Designing a minibinder for a DUF2442 domain-containing protein from Alphaproteobacteria

Target sequence: MRGDIPVVTNVRVLGARTLRARFAGDRRDYDLDLSGLIARSKHFEPLMHDAETFAKIEIVDDGLGVAWPVKTKWGRLDLSGSTLRRIAEEQLPMSGADFSQWRTNLGLSLTEAAKLLGVGRRTIMGYVKRDELPPLVAIACRALARDKHLLAAHYVPVRKAARRALA

Starting binder: MKEKLYIFFTKVDDGIYEANVYLPSEKPLDGVKIEINTDDEEAVLDIMQEIEEELEKKGIPVEAYLNYF

Computed backbone of the complex, before any changes:
Amino acid sequence: MRGDIPVVTNVRVLGARTLRARFAGDRRDYDLDLSGLIARSKHFEPLMHDAETFAKIEIVDDGLGVAWPVKTKWGRLDLSGSTLRRIAEEQLPMSGADFSQWRTNLGLSLTEAAKLLGVGRRTIMGYVKRDELPPLVAIACRALARDKHLLAAHYVPVRKAARRALA
Amino acid sequence: MKEKLYIFFTKVDDGIYEANVYLPSEKPLDGVKIEINTDDEEAVLDIMQEIEEELEKKGIPVEAYLNYF
Repeated sequence: MRGDIPVVTNVRVLGARTLRARFAGDRRDYDLDLSGLIARSKHFEPLMHDAETFAKIEIVDDGLGVAWPVKTKWGRLDLSGSTLRRIAEEQLPMSGADFSQWRTNLGLSLTEAAKLLGVGRRTIMGYVKRDELPPLVAIACRALARDKHLLAAHYVPVRKAARRALA
Repeated sequence: MKEKLYIFFTKVDDGIYEANVYLPSEKPLDGVKIEINTDDEEAVLDIMQEIEEELEKKGIPVEAYLNYF
């Protein structure tokens, strides 16, 4: 059974392919850049060079989605609240506190996280203290949290039985 | 406005999408897995449109969304 579907409660255009969105139950706005989606999706090609039409975005279906006044061969040009929410979350800066939560949620020790990410322990300790992590780190952390097989492919076991290392 | 059936298509495996049906006045229904046998966006959109058309022919107003994530 599917859980709650994100509901868009407000949308405001900020630029040619950027907007500010708010979702039901959230107290914050999210700034979203849709340039990547538009550039990489054949369905959104009509918006690629048409900021005027992009600016005519409207909330539709009682907040289940947003739409533009464009019809493609597949019908209405729209995006679900779920897609918008995911893009918003992917585009948030990741802080050191977020990094610590990520590590804890995955059950990783600091040593395991360092080995998983291919960096030194001193580097991991630096991440915990930063206001904003490098985008590369944020992308990796989010990908590893979402894909258990990717996590398993990169995970390096930490041997707790060092006194048995000769076996 | 008359109540529409909303269907959200989300990829759950190679060539397999889960179609989650939502009616605003009722609780969510269990998802249905649909084999599409492609990751090509245009082919997925074509199949979604076919499903919408079949439901409309049966008098069921519908809107389908592709969840890109």

All structures here are computed, and each outcome comes from comparing predicted interfaces rather than from measurement.

Would N20V, Y65N and L66K in the binder impair recognition of the target? Yes, severely, the prediction says. The variant cannot be placed reliably on the target. Binder Y65 had hydrogen-bonded to target D61 and R76 and rested against G65, D78, L79 and S80. Losing that ring is a plausible cause, since the other two positions made little contact. The starting design remains the incumbent, the best so far.

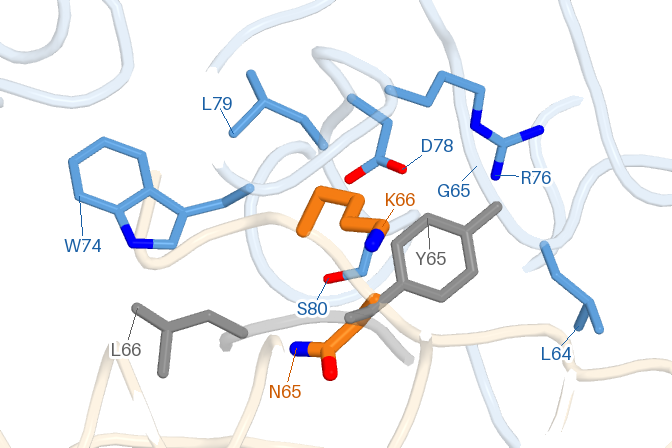
Y65N and L66K, overlaid on the earlier pose near target R76, D78 and S80, with old side chains gray, new ones orange and target residues blue. Dashes in these pictures mark polar contacts in a single prediction; the discussion ignores those that don't recur across predictions.

Are Y6W, D46Y and E63K positive, negative or null for affinity? Negative, by prediction, so they are dropped. Binder W6 still covers target D61 and L64, but Y46 gives up the hydrogen bond to target W74 for simple packing. Binder K63 switches salt-bridge partners from target R76 to D78.

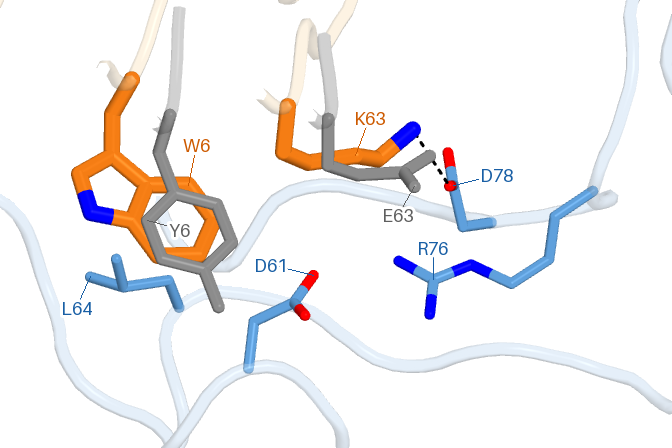
E63K and Y6W beside target D61, L64, R76 and D78.

With N20D, L29I, G31S and E63K, should the binder keep, gain or lose binding? It is expected to gain, and becomes the incumbent. Binder K63 again pairs with target D78 despite the nearby positive R76, while D20 and S31 graze target M1. Both this round and the previous one include E63K, so the earlier loss probably involved Y6W or D46Y.

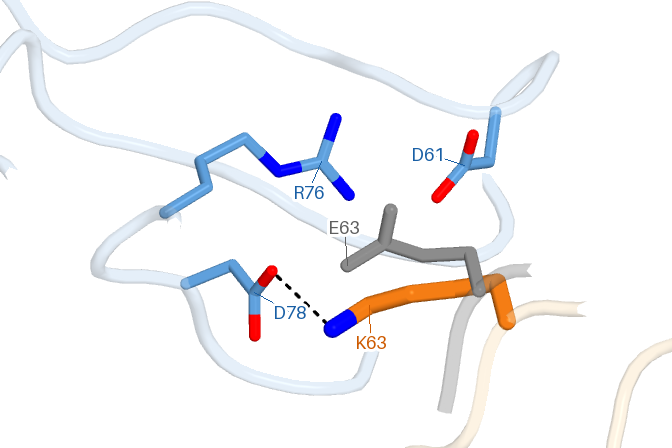
E63K beside target D61, R76 and D78.

True or false: Y6N, Y22W, E41L and F69V would impair recognition. True in the model, and by a wide margin. Binder N6 loses target D61, W22 loses target L64, and L41 cannot form the glutamate's hydrogen bonds to target S41 and the K42 backbone. Binder V69 keeps its neighbors, so the other changes look likelier causes.

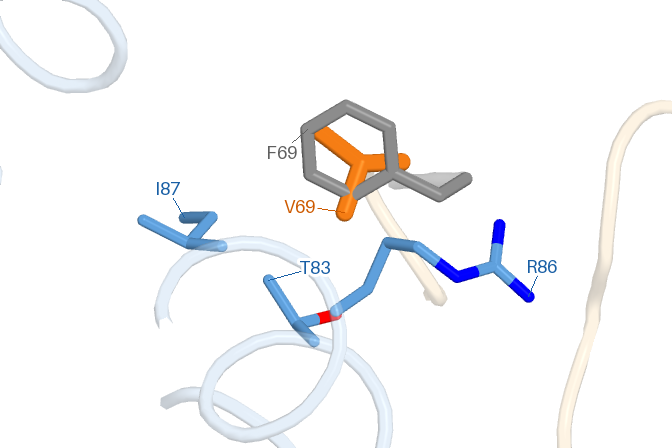
F69V beside target T83, R86 and I87.

How do E41Q, L45I and K63E rate for affinity? Strongly negative, as predicted. Binder Q41 retains only the hydrogen bond to target S41, and E63 regains target R76 but faces the like charge of D78. Binder I45 touches the same target residues as leucine, although its branched shape may suit the helix less well.

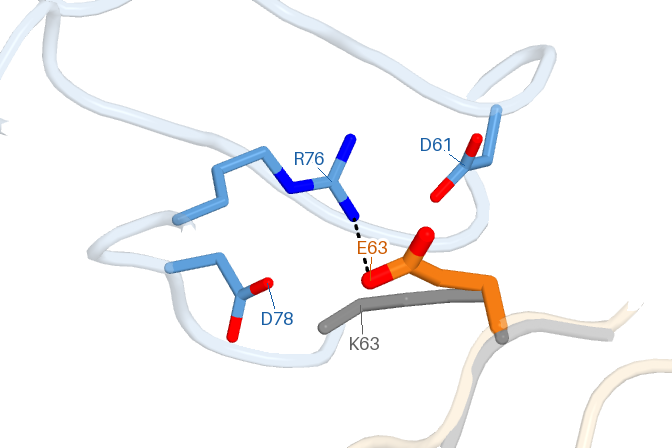
K63E beside target D61, R76 and D78.

What happens to binding with K33I, N37G and D40E? A gain is predicted, and all three join the incumbent. None contacts the target consistently, so any effect is presumably indirect. Elsewhere, binder E41 now leans on target H43, E42 forms a salt bridge with target K42, and F69 reaches target S82.

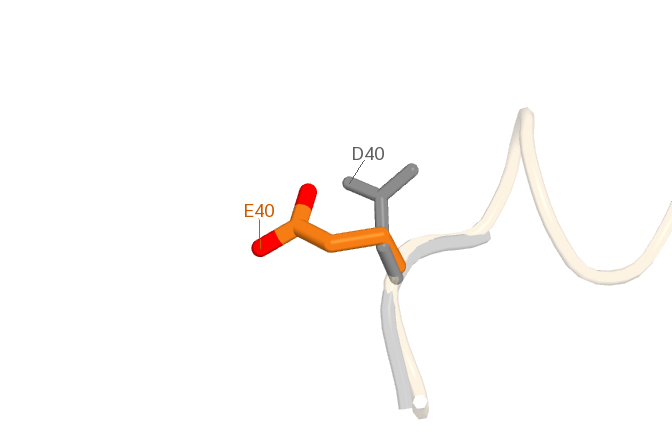
D40E, with no target residue near enough to show.

Would F8H, Q49H and Y65F weaken recognition? Yes, according to the prediction. Binder H8, more polar than phenylalanine, keeps target I5 but loses L64 and S80. Binder F65 still packs, but lacks the hydroxyl that bonded to target D61 and R76, and H49 loses a bond to the target K73 backbone. The incumbent stays.

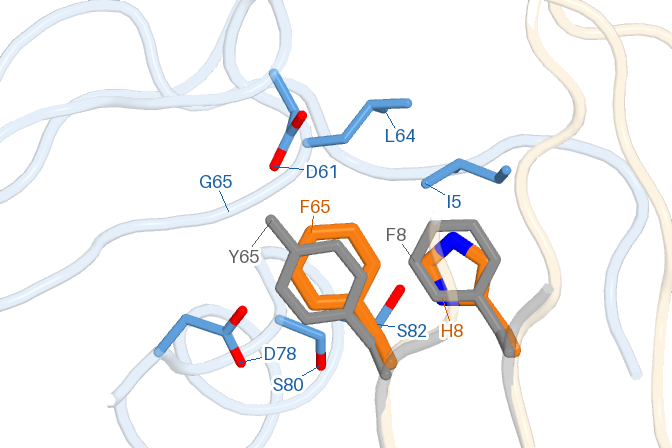
Y65F and F8H near target I5, D61, L64 and S80.

Do D20N, K63L, L66R and Y68D help, hurt or leave affinity alone? They are predicted to hurt greatly. Binder Y68 had lain against target L37, F44 and T83 and hydrogen-bonded to H43. Aspartate turns to target R86 for a salt bridge, while binder F69 moves onto the vacated L37 and F44, suggesting that this greasy patch favors a ring. Binder L63 also forfeits the pairing with target D78.

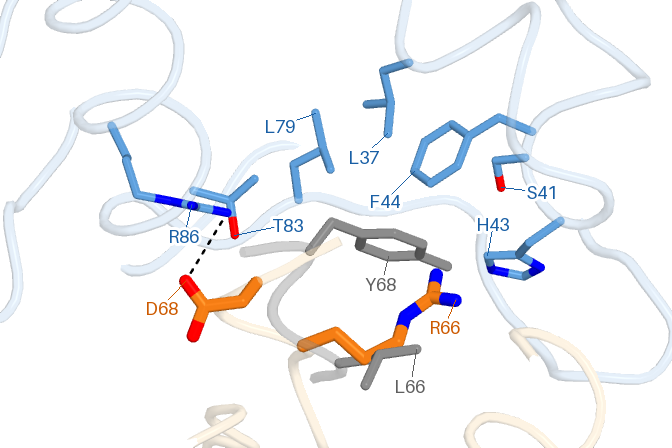
Y68D and L66R near target L37, H43, F44, T83 and R86.

Is binding kept, gained or lost with L45I, Y65F, Y68V and F69R? Much is expected to be lost. Binder F65 again lacks the tyrosine's hydrogen bonds, V68 no longer reaches target L37, H43 or F44, and R69 only grazes the similarly charged target R86. The binder's end thus gives up much of its aromatic packing.

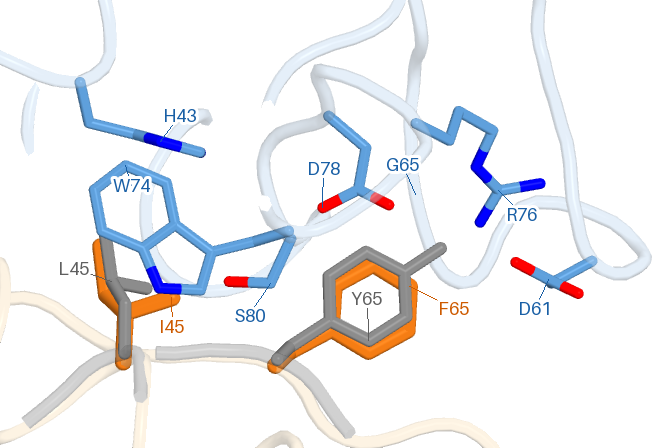
Y65F and L45I near target H43, D61, W74 and R76.

Suppose Y6F, P28S, I36M and K58L are made: does recognition suffer? No, it is predicted to improve, making this the incumbent. Binder F6 stays against target D61 and L64 without the hydrogen bond to D61, so the ring may matter more than the hydroxyl. The other three make no lasting contact, but binder I29, next to S28, now meets target I5. No single change can be credited.

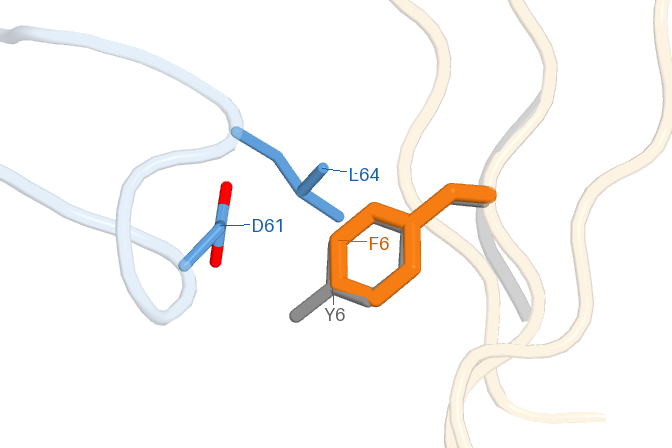
Y6F beside target D61 and L64.

Are I29K, E42A, Q49D and N67K good, bad or neutral for affinity? Bad, in the model. Binder K29 abandons the hydrophobic target residues M1 and I5, and the short A42 loses target K42. Binder K67 trades a hydrogen bond to target S80 for contact with S82, while D49 remains on target W74.

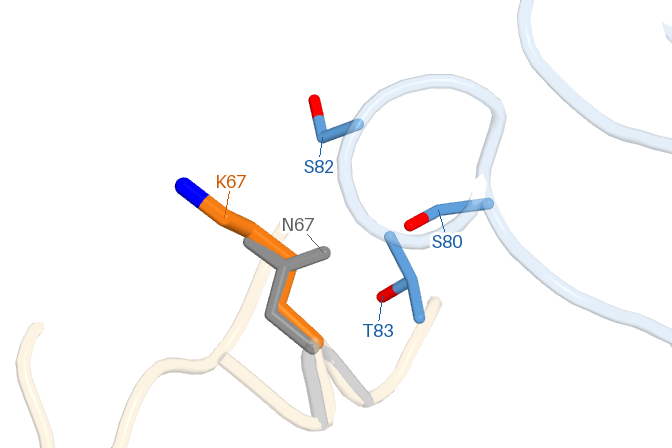
N67K beside target S80, S82 and T83.

Should D20Q, D46K, L66I and F69Y preserve, raise or lower binding? They are expected to lower it. Binder I66 and Y69 keep their predecessors' contacts, but K46 merely brushes target W74. As in round two, losing the aspartate's hydrogen bond, presumably to the indole NH, accompanies a decline.

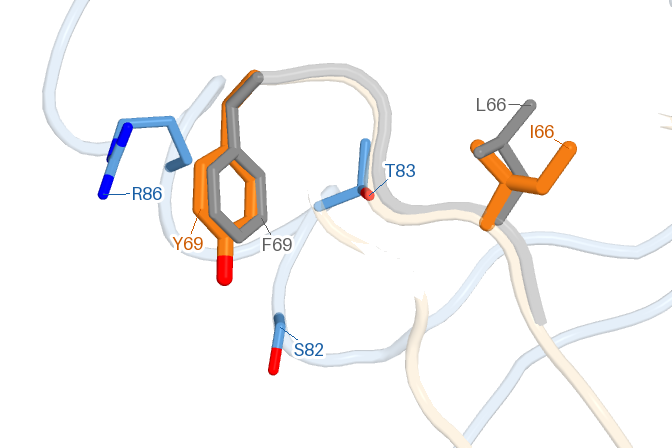
F69Y and L66I beside target S82, T83 and R86.

Is it true that D20E, E26L, E41H and K63P would impair recognition? It is, and the predicted loss is large. Binder H41 rests on target H43 but makes no hydrogen bonds to S41 or K42. Binder P63 loses target D78 and may distort its own strand. A new salt bridge from binder E20 to target R2 apparently cannot compensate.

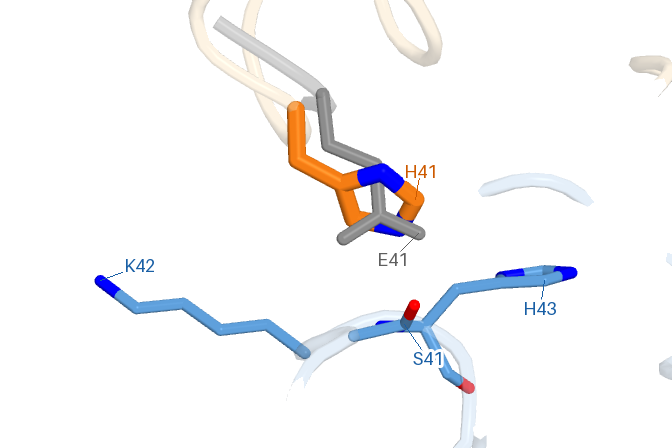
E41H beside target S41, K42 and H43.

What sign would K63M, N67D and Y68M have for affinity? Negative, the prediction indicates. Binder D67 keeps the bond to target S80 and adds a salt bridge to R2. However, uncharged M63 loses target D78, and M68 keeps target L37 and T83 but misses F44 and H43, suggesting that a greasy chain only partly replaces tyrosine.

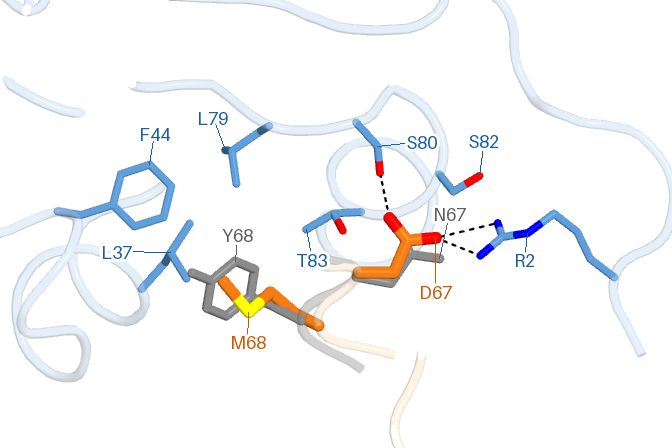
Y68M and N67D near target R2, L37, F44, S80 and T83.

Will binding hold, rise or fall with E26T, M48I and Q49M? It is expected to hold about level, so the incumbent stays. Binder positions 26 and 48 remain out of regular contact, and M49 lies on target W74 as glutamine did.

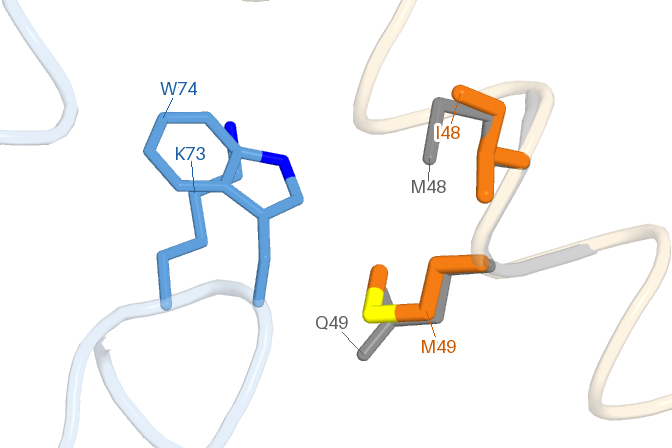
Q49M and M48I near target K73 and W74.

Would recognition be harmed by E41D, L45I, K63R and N67A? Yes, greatly, in the prediction. Binder D41, one carbon shorter than glutamate, loses its hold on target S41, K42 and H43. Binder R63 stays near the repelling target R76 without bridging to D78, so positive charge alone seems insufficient. Binder I45 keeps its contacts, and A67 bonds to target S80 and T83 through its backbone.

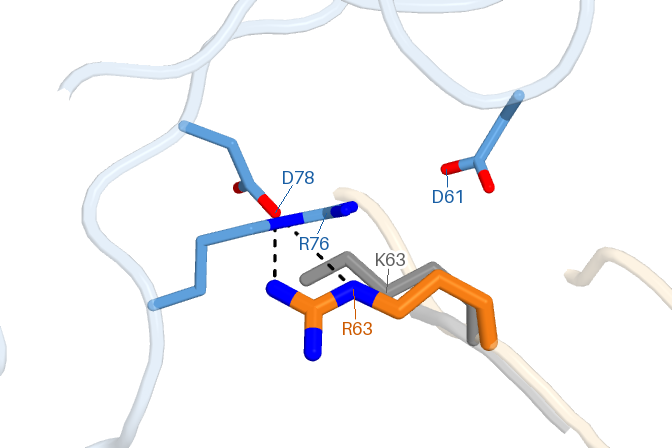
K63R beside target D61, R76 and D78.

Are K2P, V21L and Q49R a plus, a minus or neither for affinity? Neither, with predicted binding roughly unchanged, and they are not kept. Binder P2 and L21 make no regular contact. Binder R49 lies against target W74, which appears to accept several long side chains here.

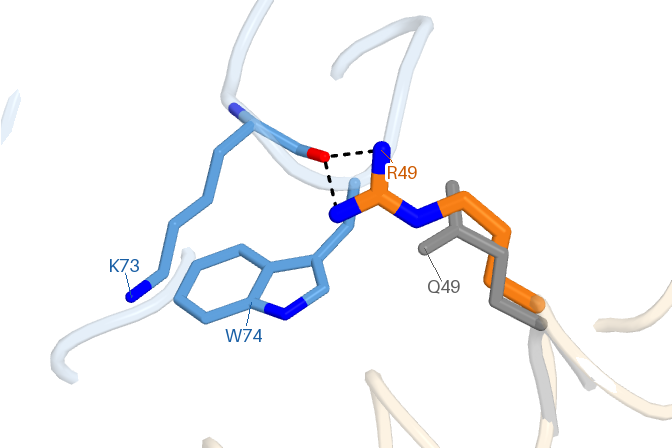
Q49R beside target K73 and W74.

Does a variant with F6Y, F8L, E42P and N67H keep, gain or lose binding? It is predicted to lose. Binder Y6 recovers its hydrogen bond to target D61, but L8, like histidine before it, misses target L64 and S80. Binder H67 shifts from target S80 to S82, and P42 keeps the glutamate's neighbors.

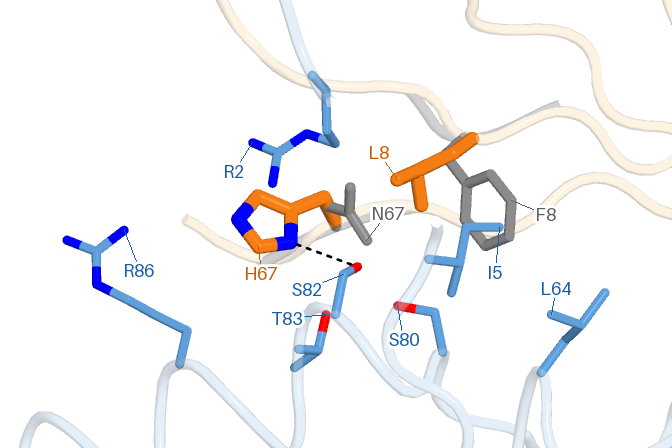
F8L and N67H near target I5, L64, S80 and S82.

The best design carries the changes from rounds three, six and ten, and is predicted to bind far better than the start.

Final binder: MKEKLFIFFTKVDDGIYEADVYLPSEKSIDSVIIEMGTDEEEAVLDIMQEIEEELEKLGIPVKAYLNYF

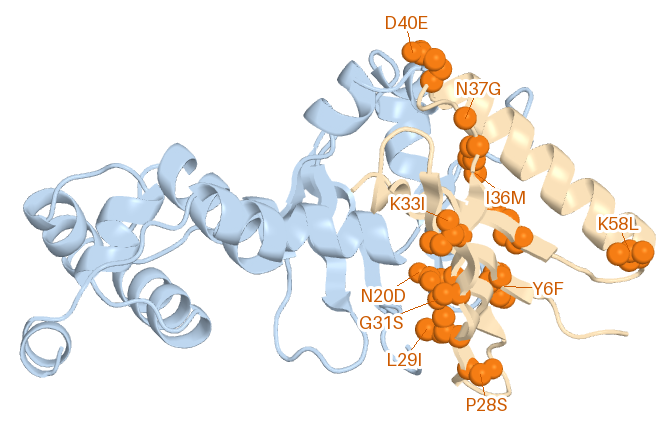
The final complex, with the target pale blue, the binder pale orange and side chains that differ from the start as orange spheres.

Since no change was tested alone, the lessons are inferences. The predictions favor aromatic rings at binder positions 6, 8 and 22, over target I5 and L64, with hydrophobic I29 beside them. They favor tyrosine at binder 65 and 68, each combining packing with hydrogen bonding: the first reaches target D61 and R76, while the second covers target L37 and F44 and bonds to H43. Binder N67 bonds to target S80, and F69 covers target S82, T83 and R86.

On the binder's helix, the predictions favor glutamate at 41 for target S41 and K42, with E42, L45 and the hydrogen-bonding D46 around target W74. Binder position 49 tolerates glutamine, methionine or arginine, and lysine at 63 suits target D78. They argue against shrinking the rings at binder 8, 65 and 68, replacing E41 or D46, or giving up established contacts for a new salt bridge.